# Designing a minibinder against a ribonuclease regulator domain

A tryptophan flanked by two glycines lies in a strand of our target, a Regulator of ribonuclease activity B domain-containing protein from Planctomycetota. The starting 64-residue minibinder pairs its first strand with that one. Nothing here is measured in a lab: structures and outcomes alike are computed.

Target: MQFPSDENGDVLRSMFESGMDLTAAYDIDFEHIFPDLQSAERMCERTAPLGHHPELRELNEPDYTRQGFYYEVRVCVRIVPTHADITRLEQELGHLAESCGGQADGWGVLQD

Starting binder: MKKAKYFFNEHNFGGYPPGYTAEFEYDPDDPRPNVIIVDATIKDKDGNEVDREIMSIPKFLFKQ

The two are predicted to dock like this:
């Protein structure tokens, strides 16, 4: 399987080399950070109707609070993790987060 | 205790290069409602430990 030479391609290659079946669906966790509760709640309100599972938490980590970010919304989407679909969702959810006053903070997936 | 590996591309504040992984043990009966807090071993693309980090992993990612 070939992977694009970018950040998402590198993560997908790592997943493949670890033995993950990239033709299967996984719960992908897209991360977003916000300066206040109201902005984070708007993100949750806007993502839930799309059929995604948002989870809001308070950030207490100094690296985030020092930069003015106090809330995180993680959006879980179950998909087959193709490079195209991961990148598209990252951009779409990132733009949504920006419209709410926040920004994208990355994505992840668990192998357990 | 169970073992897990987390693959990620994180863009902010001390982020690791893409392709690094977090490996950890967690208690599947952890009472927290939303997240599981783990002491993760951070490994590079070659599997070498390069750091340790306390991470918050959303509980819904763990299939119970």
């Amino acid at each position: 399987m070939q992977f694009p030479s970018d950040e998402n391609g590198d993560v997908l290659r790592s997943m493949f080399e670890s033995g993950m079946d990239l033709t299967a669906a996984y719960d992908i966790d897209f991360e977003h950070i916000f300066p206040d509760l109201q902005s984070a709640e708007r993100m949750c309100e806007r993502t839930a109707p799309l059929g995604h599972h948002p989870e809001l938490r308070e950030l207490n980590e100094p690296d985030y609070t020092r930069q003015g970010f106090y809330y995180e919304v993680r959006v879980c989407v179950r998909i087959v993790p193709t490079h195209a679909d991961i990148t598209r969702l990252e951009q779409e959810l990132g733009h949504l987060a920006e419209s709410c006053g926040g920004q994208a903070d990355g994505w992840g997936v668990l192998q357990d | 205790m169970k073992k897990a590996k987390y693959f990620f591309n994180e863009h902010n504040f001390g982020g690791y290069p893409p392709g690094y992984t977090a490996e950890f043990e967690y208690d599947p009966d952890d009472p927290r409602p939303n997240v599981i807090i783990v002491d993760a071993t951070i490994k590079d693309k070659d599997g070498n430990e390069v750091d340790r980090e306390i991470m918050s992993i959303p509980k819904f990612l763990f299939k119970q």

Each step makes replacements in the incumbent, the best binder so far. They always come in groups, so none can take sole credit or blame.

## Step 1

Binder F8 grazes target W107, F62 rests on target L110, and K63 sits near the like-charged target R78. What do F8I, F62Y and K63R do?

Prediction: They greatly impair binding. Y62 only brushes L110, and binder Y6 and H11 lose hydrogen bonds. The added hydroxyl may suit a leucine neighbor poorly.

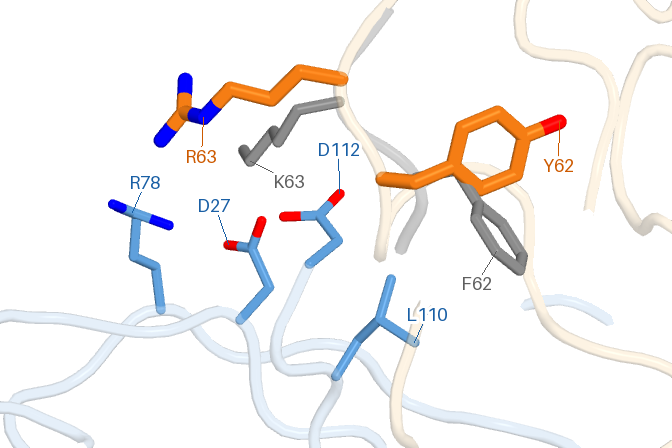
K63R and F62Y near target R78 and L110, with old side chains gray, new ones orange and target residues blue. Throughout, dashed lines are the polar contacts of just the one model drawn; the text follows the consensus of the predictions, so the two can differ.

## Step 2

The backbone of binder G19 hydrogen-bonds to target S14, while V35 has no lasting contact. How do G19N and V35I fare?

Prediction: The pair is advantageous and gives a new incumbent. N19 hardly reaches S14, and I35 makes no steady contact. Binder P18 now meets target D10 and binder F60 meets target D29, though binder K45 loses its salt bridge to D10. Any benefit seems indirect.

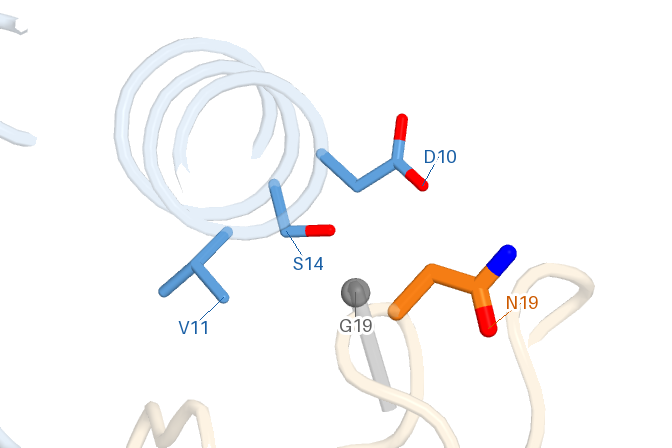
G19N beside target D10, V11 and S14.

## Step 3

Binder N9 hydrogen-bonds to target N8 and the W107 backbone. F60 covers target D29, H53, E55, R74 and C76. What follows from N9I and F60L?

Prediction: A weaker binder is expected. I9 keeps the backbone pairing but cannot hydrogen-bond through its side chain, L60 disengages, and the pose shifts. The lost polar anchor may contribute.

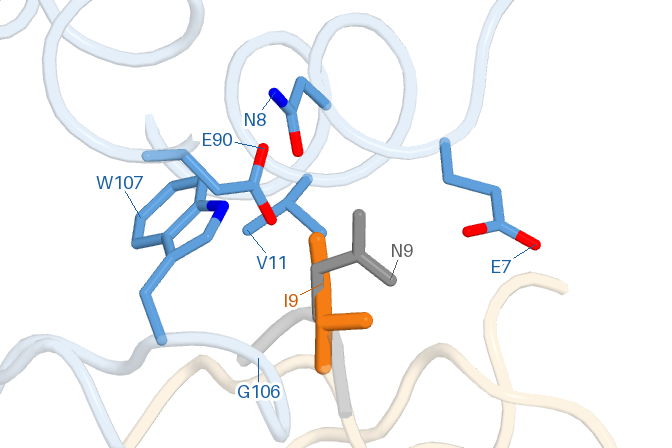
N9I among target E7, N8, V11 and W107.

## Step 4

Binder E10 lies near the like-charged target E31, and N12 contacts target Y64 and D105. Do E10P and N12M help?

Prediction: They are damaging. P10 has no steady partner, M12 skims target Q103, and binder H11 loses its backbone bond to D105. Proline may distort the strand's end, outweighing any relief of repulsion.

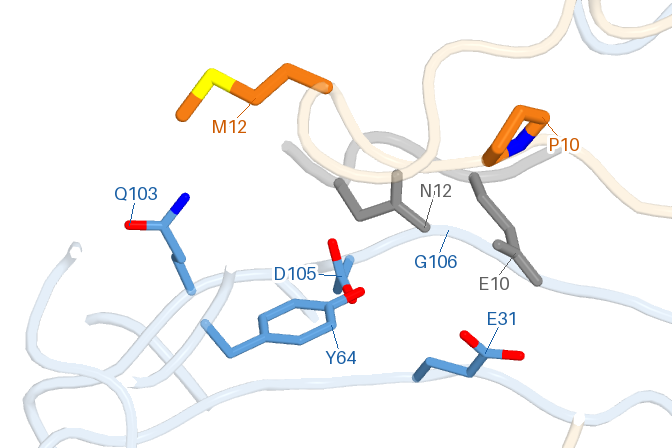
N12M and E10P near target E31, Y64, Q103 and D105.

## Step 5

Binder Y6 hydrogen-bonds to target D29, E31 and R74. F7 nestles among target S14, M15, S18, M20 and V109. What about Y6R with F7D?

Prediction: Binding is far less likely, and the model finds no reliable placement. Putting a charge against methionines and valine is probably costly.

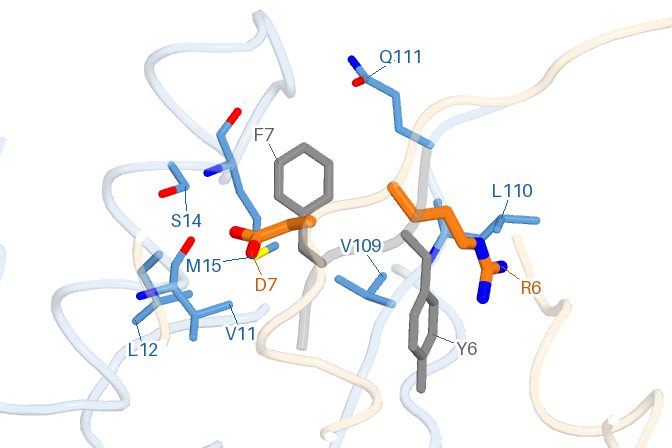
F7D and Y6R, overlaid on the earlier pose, near target M15, V109 and L110.

## Step 6

Binder F7 occupies that same pocket, F8 grazes target W107, and P18 lies against target E7 and D10. How does the model receive F7V, F8R and P18V?

Prediction: The damage is severe, leaving no trustworthy bound structure. Valine may be too small to stand in for the F7 ring.

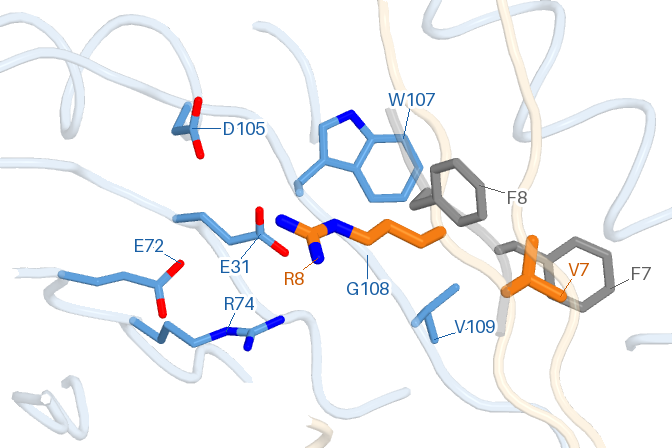
F7V and F8R, overlaid on the earlier pose, near target W107, G108 and V109.

## Step 7

Besides hydrogen-bonding, binder Y6 lies over target G108, V109 and L110. N19 brushes target S14. What comes of Y6I and N19H?

Prediction: Expect a much weaker binder. H19 gains a hydrogen bond to S14, but I6 retains only L110. Isoleucine has no hydroxyl to offer the target's carboxylates, a likely cost.

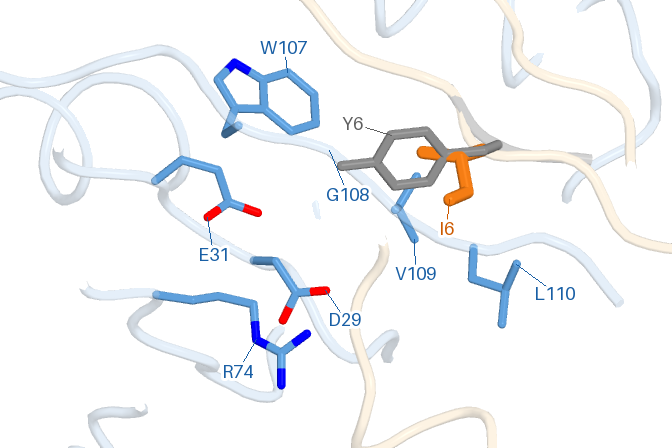
Y6I near target D29, E31, R74 and L110.

## Step 8

Binder H11 hydrogen-bonds to target E90 and pairs with the D105 backbone. F60 covers the patch around target C76, and F62 rests on target L110. What do H11L, F60Q and F62M bring?

Prediction: They improve binding, and this design becomes the incumbent. L11 keeps the backbone bond and lies on target A104, D105 and G106. Q60 retains only C76, M62 stays on L110, and binder K2 reaches target D112. Leucine may fit its surface better, enough to offset the lost contacts.

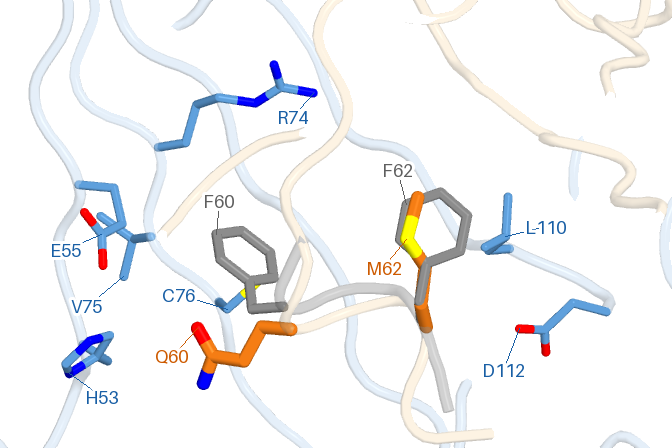
F60Q and F62M near target H53, E55, C76 and L110.

## Step 9

Binder Y6 still bonds to target D29 and E31, while P58 sits against target D29, R74 and C76. Where do Y6R and P58N lead?

Prediction: They strongly impair binding. R6 forms salt bridges with both acids but leaves target G108 and V109, and N58 makes only glancing contact. Charge pairing apparently cannot make up for the lost packing.

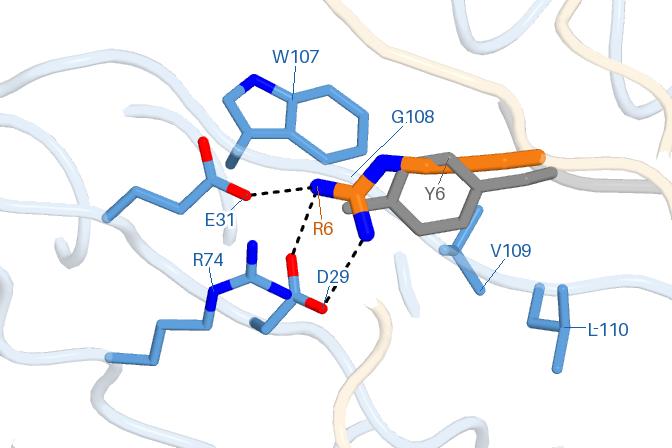
Y6R near target D29, E31 and G108.

## Step 10

Binder N19 skims target S14, and L61 touches target D27, D29 and L110. What is the effect of N19Q and L61N?

Prediction: By the model, binding is much less likely. Q19 reaches target D10, but N61 holds nothing, and binder A4 also leaves L110. Asparagine may disrupt the nonpolar cluster there.

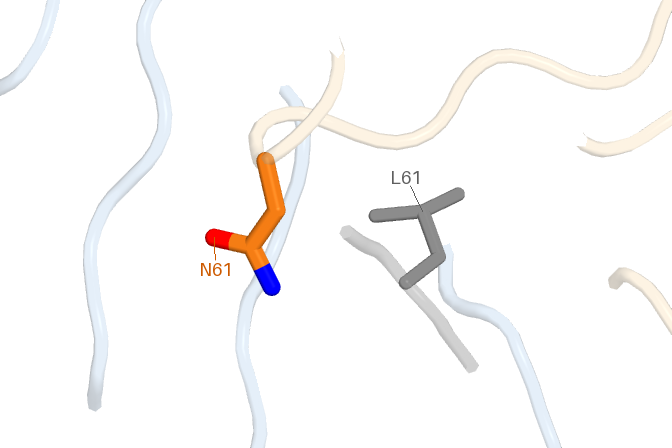
L61N, with the old binder overlaid on the new pose and no target residue near enough to draw.

## Step 11

Binder Y6 and F7 flank the paired strand, and F13 contacts target I33, D63, Y64, Q67 and F69. How do Y6D, F7L and F13W perform?

Prediction: They are highly damaging, and no convincing complex emerges. Aspartate at position 6 would face target D29 and E31, suggesting repulsion.

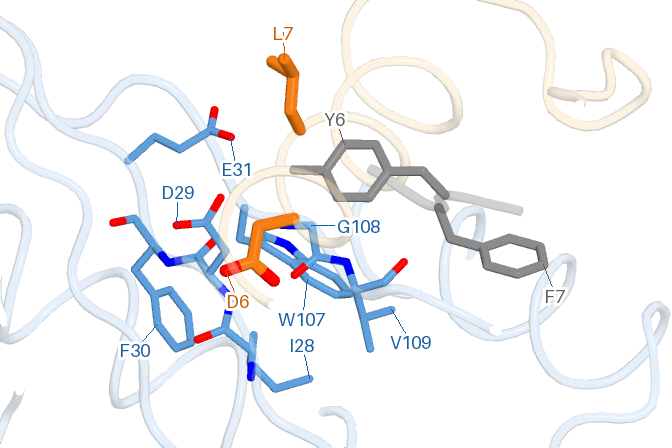
Y6D and F7L, overlaid on the earlier pose, near target D29, E31 and V109.

## Step 12

Binder P58 and Q60 both touch target C76, and P58 also meets target D29 and R74. What happens with P58Y and Q60Y?

Prediction: A far weaker binder is expected. The pose moves, Y58 merely grazes target R57 and E61, and Y60 makes a backbone hydrogen bond to R74. Tyrosine may not fit where compact proline does.

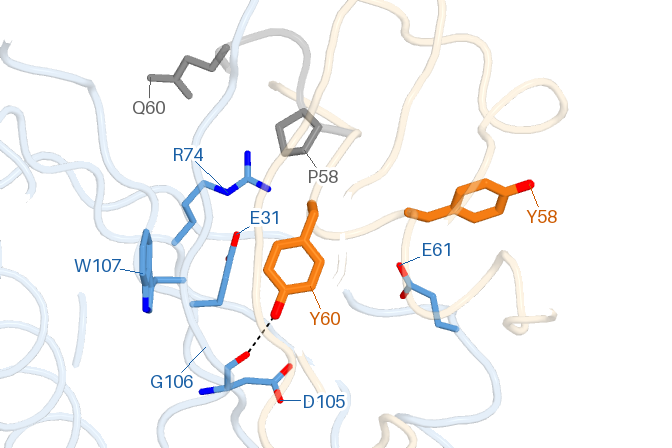
Q60Y and P58Y, with the old binder overlaid on the new pose, near target E61 and R74.

## Step 13

Binder N9 hydrogen-bonds to target E7 and N8, and P58 adjoins target R74. What do N9L and P58R change?

Prediction: Binding is heavily impaired. L9 still pairs with target W107 but loses both side-chain bonds, and R58 finds no stable partner. Both losses plausibly count.

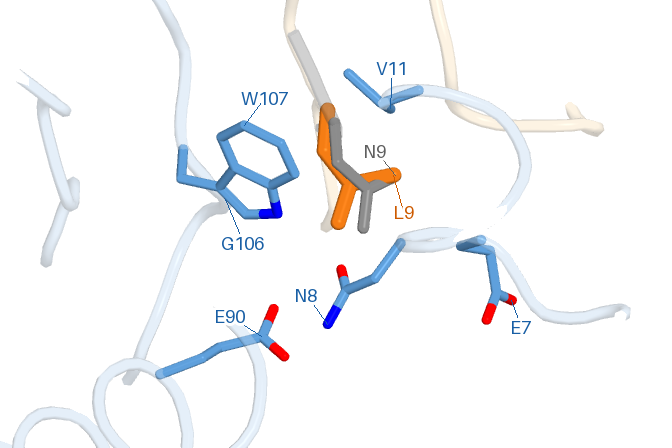
N9L among target E7, N8, V11 and W107.

## Step 14

Binder E10 brushes target D105, P18 meets target E7 and D10, and I57 grazes target R74. How do E10D, P18A and I57F turn out?

Prediction: The model rates binding far less likely and cannot place the binder with confidence. The modest original contacts do not explain so large an effect.

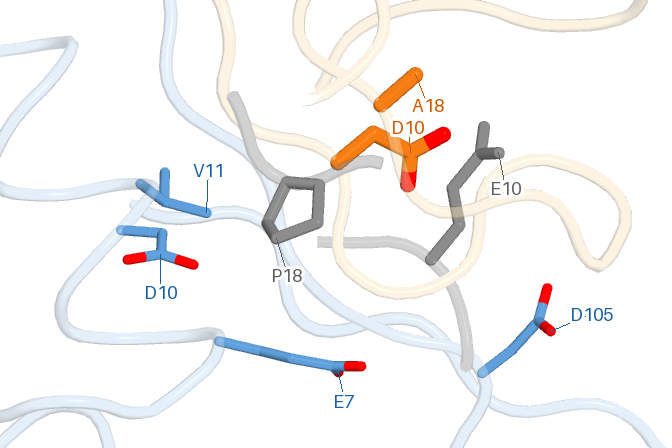
P18A and E10D, overlaid on the earlier pose, near target E7, D10 and D105.

## Step 15

Binder A4 lies on target L110 and D112, Y6 bridges target D29 and E31, and E10 skims target D105. What results from A4S, Y6A and E10H?

Prediction: The set is very damaging. All three new residues touch the target only lightly. Alanine supplies neither tyrosine's ring nor its hydroxyl, probably a major loss.

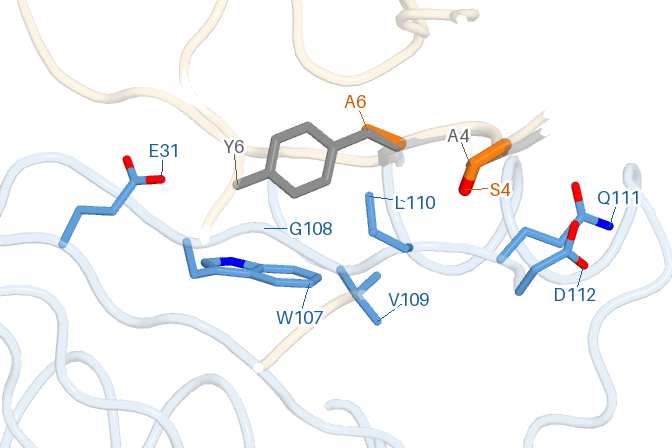
Y6A and A4S near target E31, V109, L110 and D112.

## Step 16

Binder F13 sits among target I33, Y64 and F69, and M62 rests on target L110. Are F13G and M62F useful?

Prediction: Expect a weaker binder. F62 still covers L110, but G13 has no steady contact. Vacating that largely aromatic patch is a plausible cause.

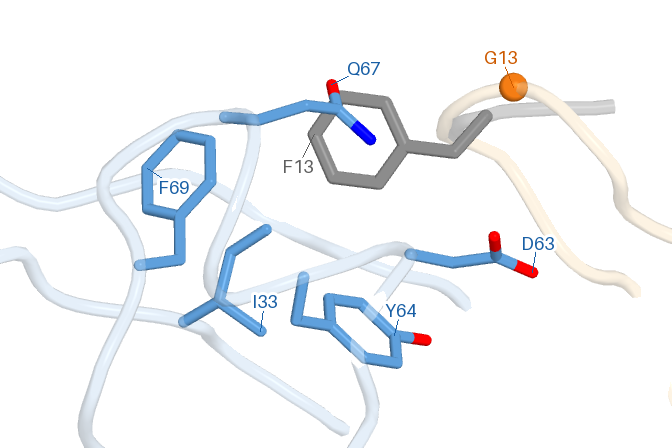
F13G beside target I33, Y64, Q67 and F69.

## Step 17

Binder N19 brushes target S14, the S56 backbone bonds to target R74, and M62 touches target L110. What about N19G, S56E and M62F?

Prediction: They impair binding. G19 regains its bond to S14 and F62 adds target D112, but E56 loses R74 and binder Y6 loses target D29. Those lost bonds may outweigh the gains.

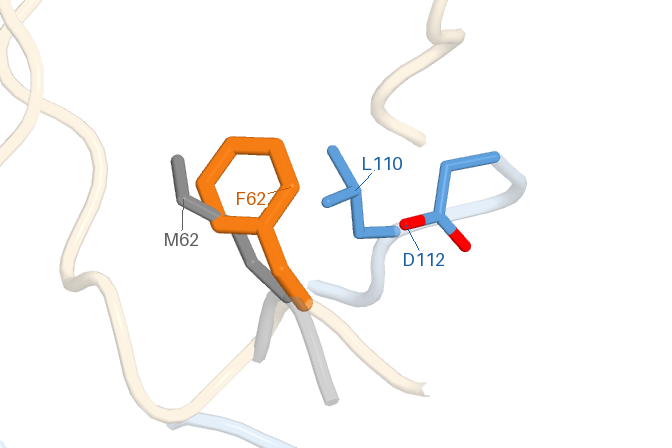
M62F beside target L110 and D112.

## Step 18

Binder Y6 bonds to target D29 and E31, and F13 lies against target Y64 and F69. How does Y6D fare with F13L?

Prediction: Binding becomes much less likely, with no dependable pose. As in step 11, an acid facing two acids is the suspected problem.

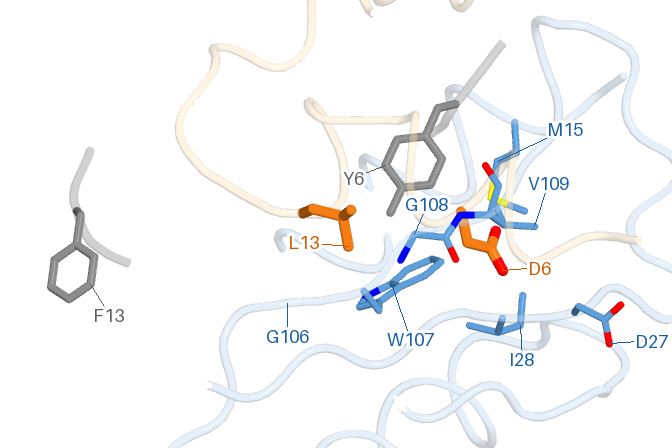
Y6D and F13L, overlaid on the earlier pose, near target D27, W107 and V109.

## Step 19

Binder A4 touches target L110, P18 meets target E7 and D10, and P58 adjoins target R74 and C76. What do A4G, P18I and P58K do?

Prediction: They are severely damaging, and the binder's placement is uncertain. Removing two prolines and adding a glycine may loosen its backbone.

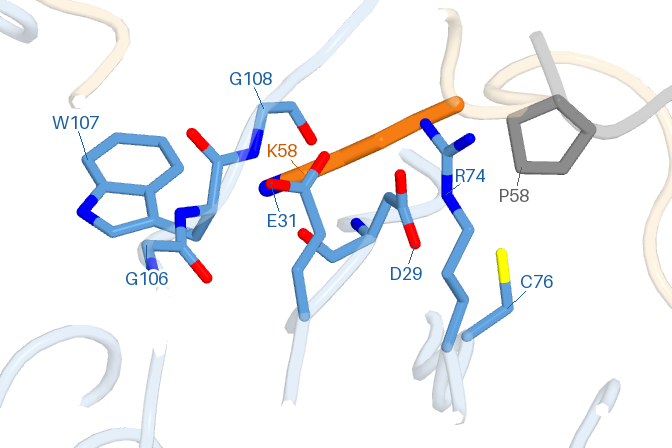
P58K, overlaid on the earlier pose, near target D29, R74 and C76.

## The best design

The step 8 incumbent is best overall, carrying H11L, G19N, V35I, F60Q and F62M. It is expected to be a much stronger binder than the start, and its modelled interface is confident.

Final binder: MKKAKYFFNELNFGGYPPNYTAEFEYDPDDPRPNIIIVDATIKDKDGNEVDREIMSIPKQLMKQ

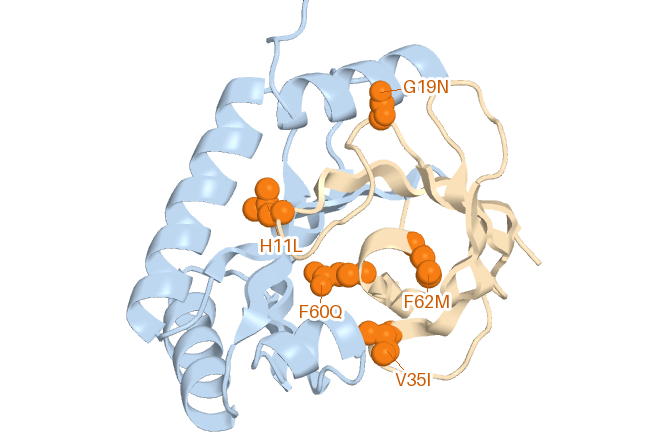
The final complex, with the target pale blue, the binder pale orange and side chains that differ from the start as orange spheres.

## What this target wants

The predictions favor a binder strand whose positions 5, 7, 9 and 11 pair with the backbone of target Q111, V109, W107 and D105. They favor tyrosine at 6, covering the target strand while bonding to its acids, and phenylalanine at 7, in the methionine-lined pocket. Every group that replaces either fares far worse.

Around this core, they favor asparagines at binder positions 9 and 12 for hydrogen bonds, leucine at 11, phenylalanine at 13, and prolines at 18 and 58. Target L110 appears to suit nonpolar neighbors such as binder A4, L61 and M62, while binder position 60 can do without a ring.

With the caution that no replacement is tested alone, the predictions argue against charges at binder positions 6 and 7, proline at 10, a polar residue at 61, and long or bulky side chains at 58.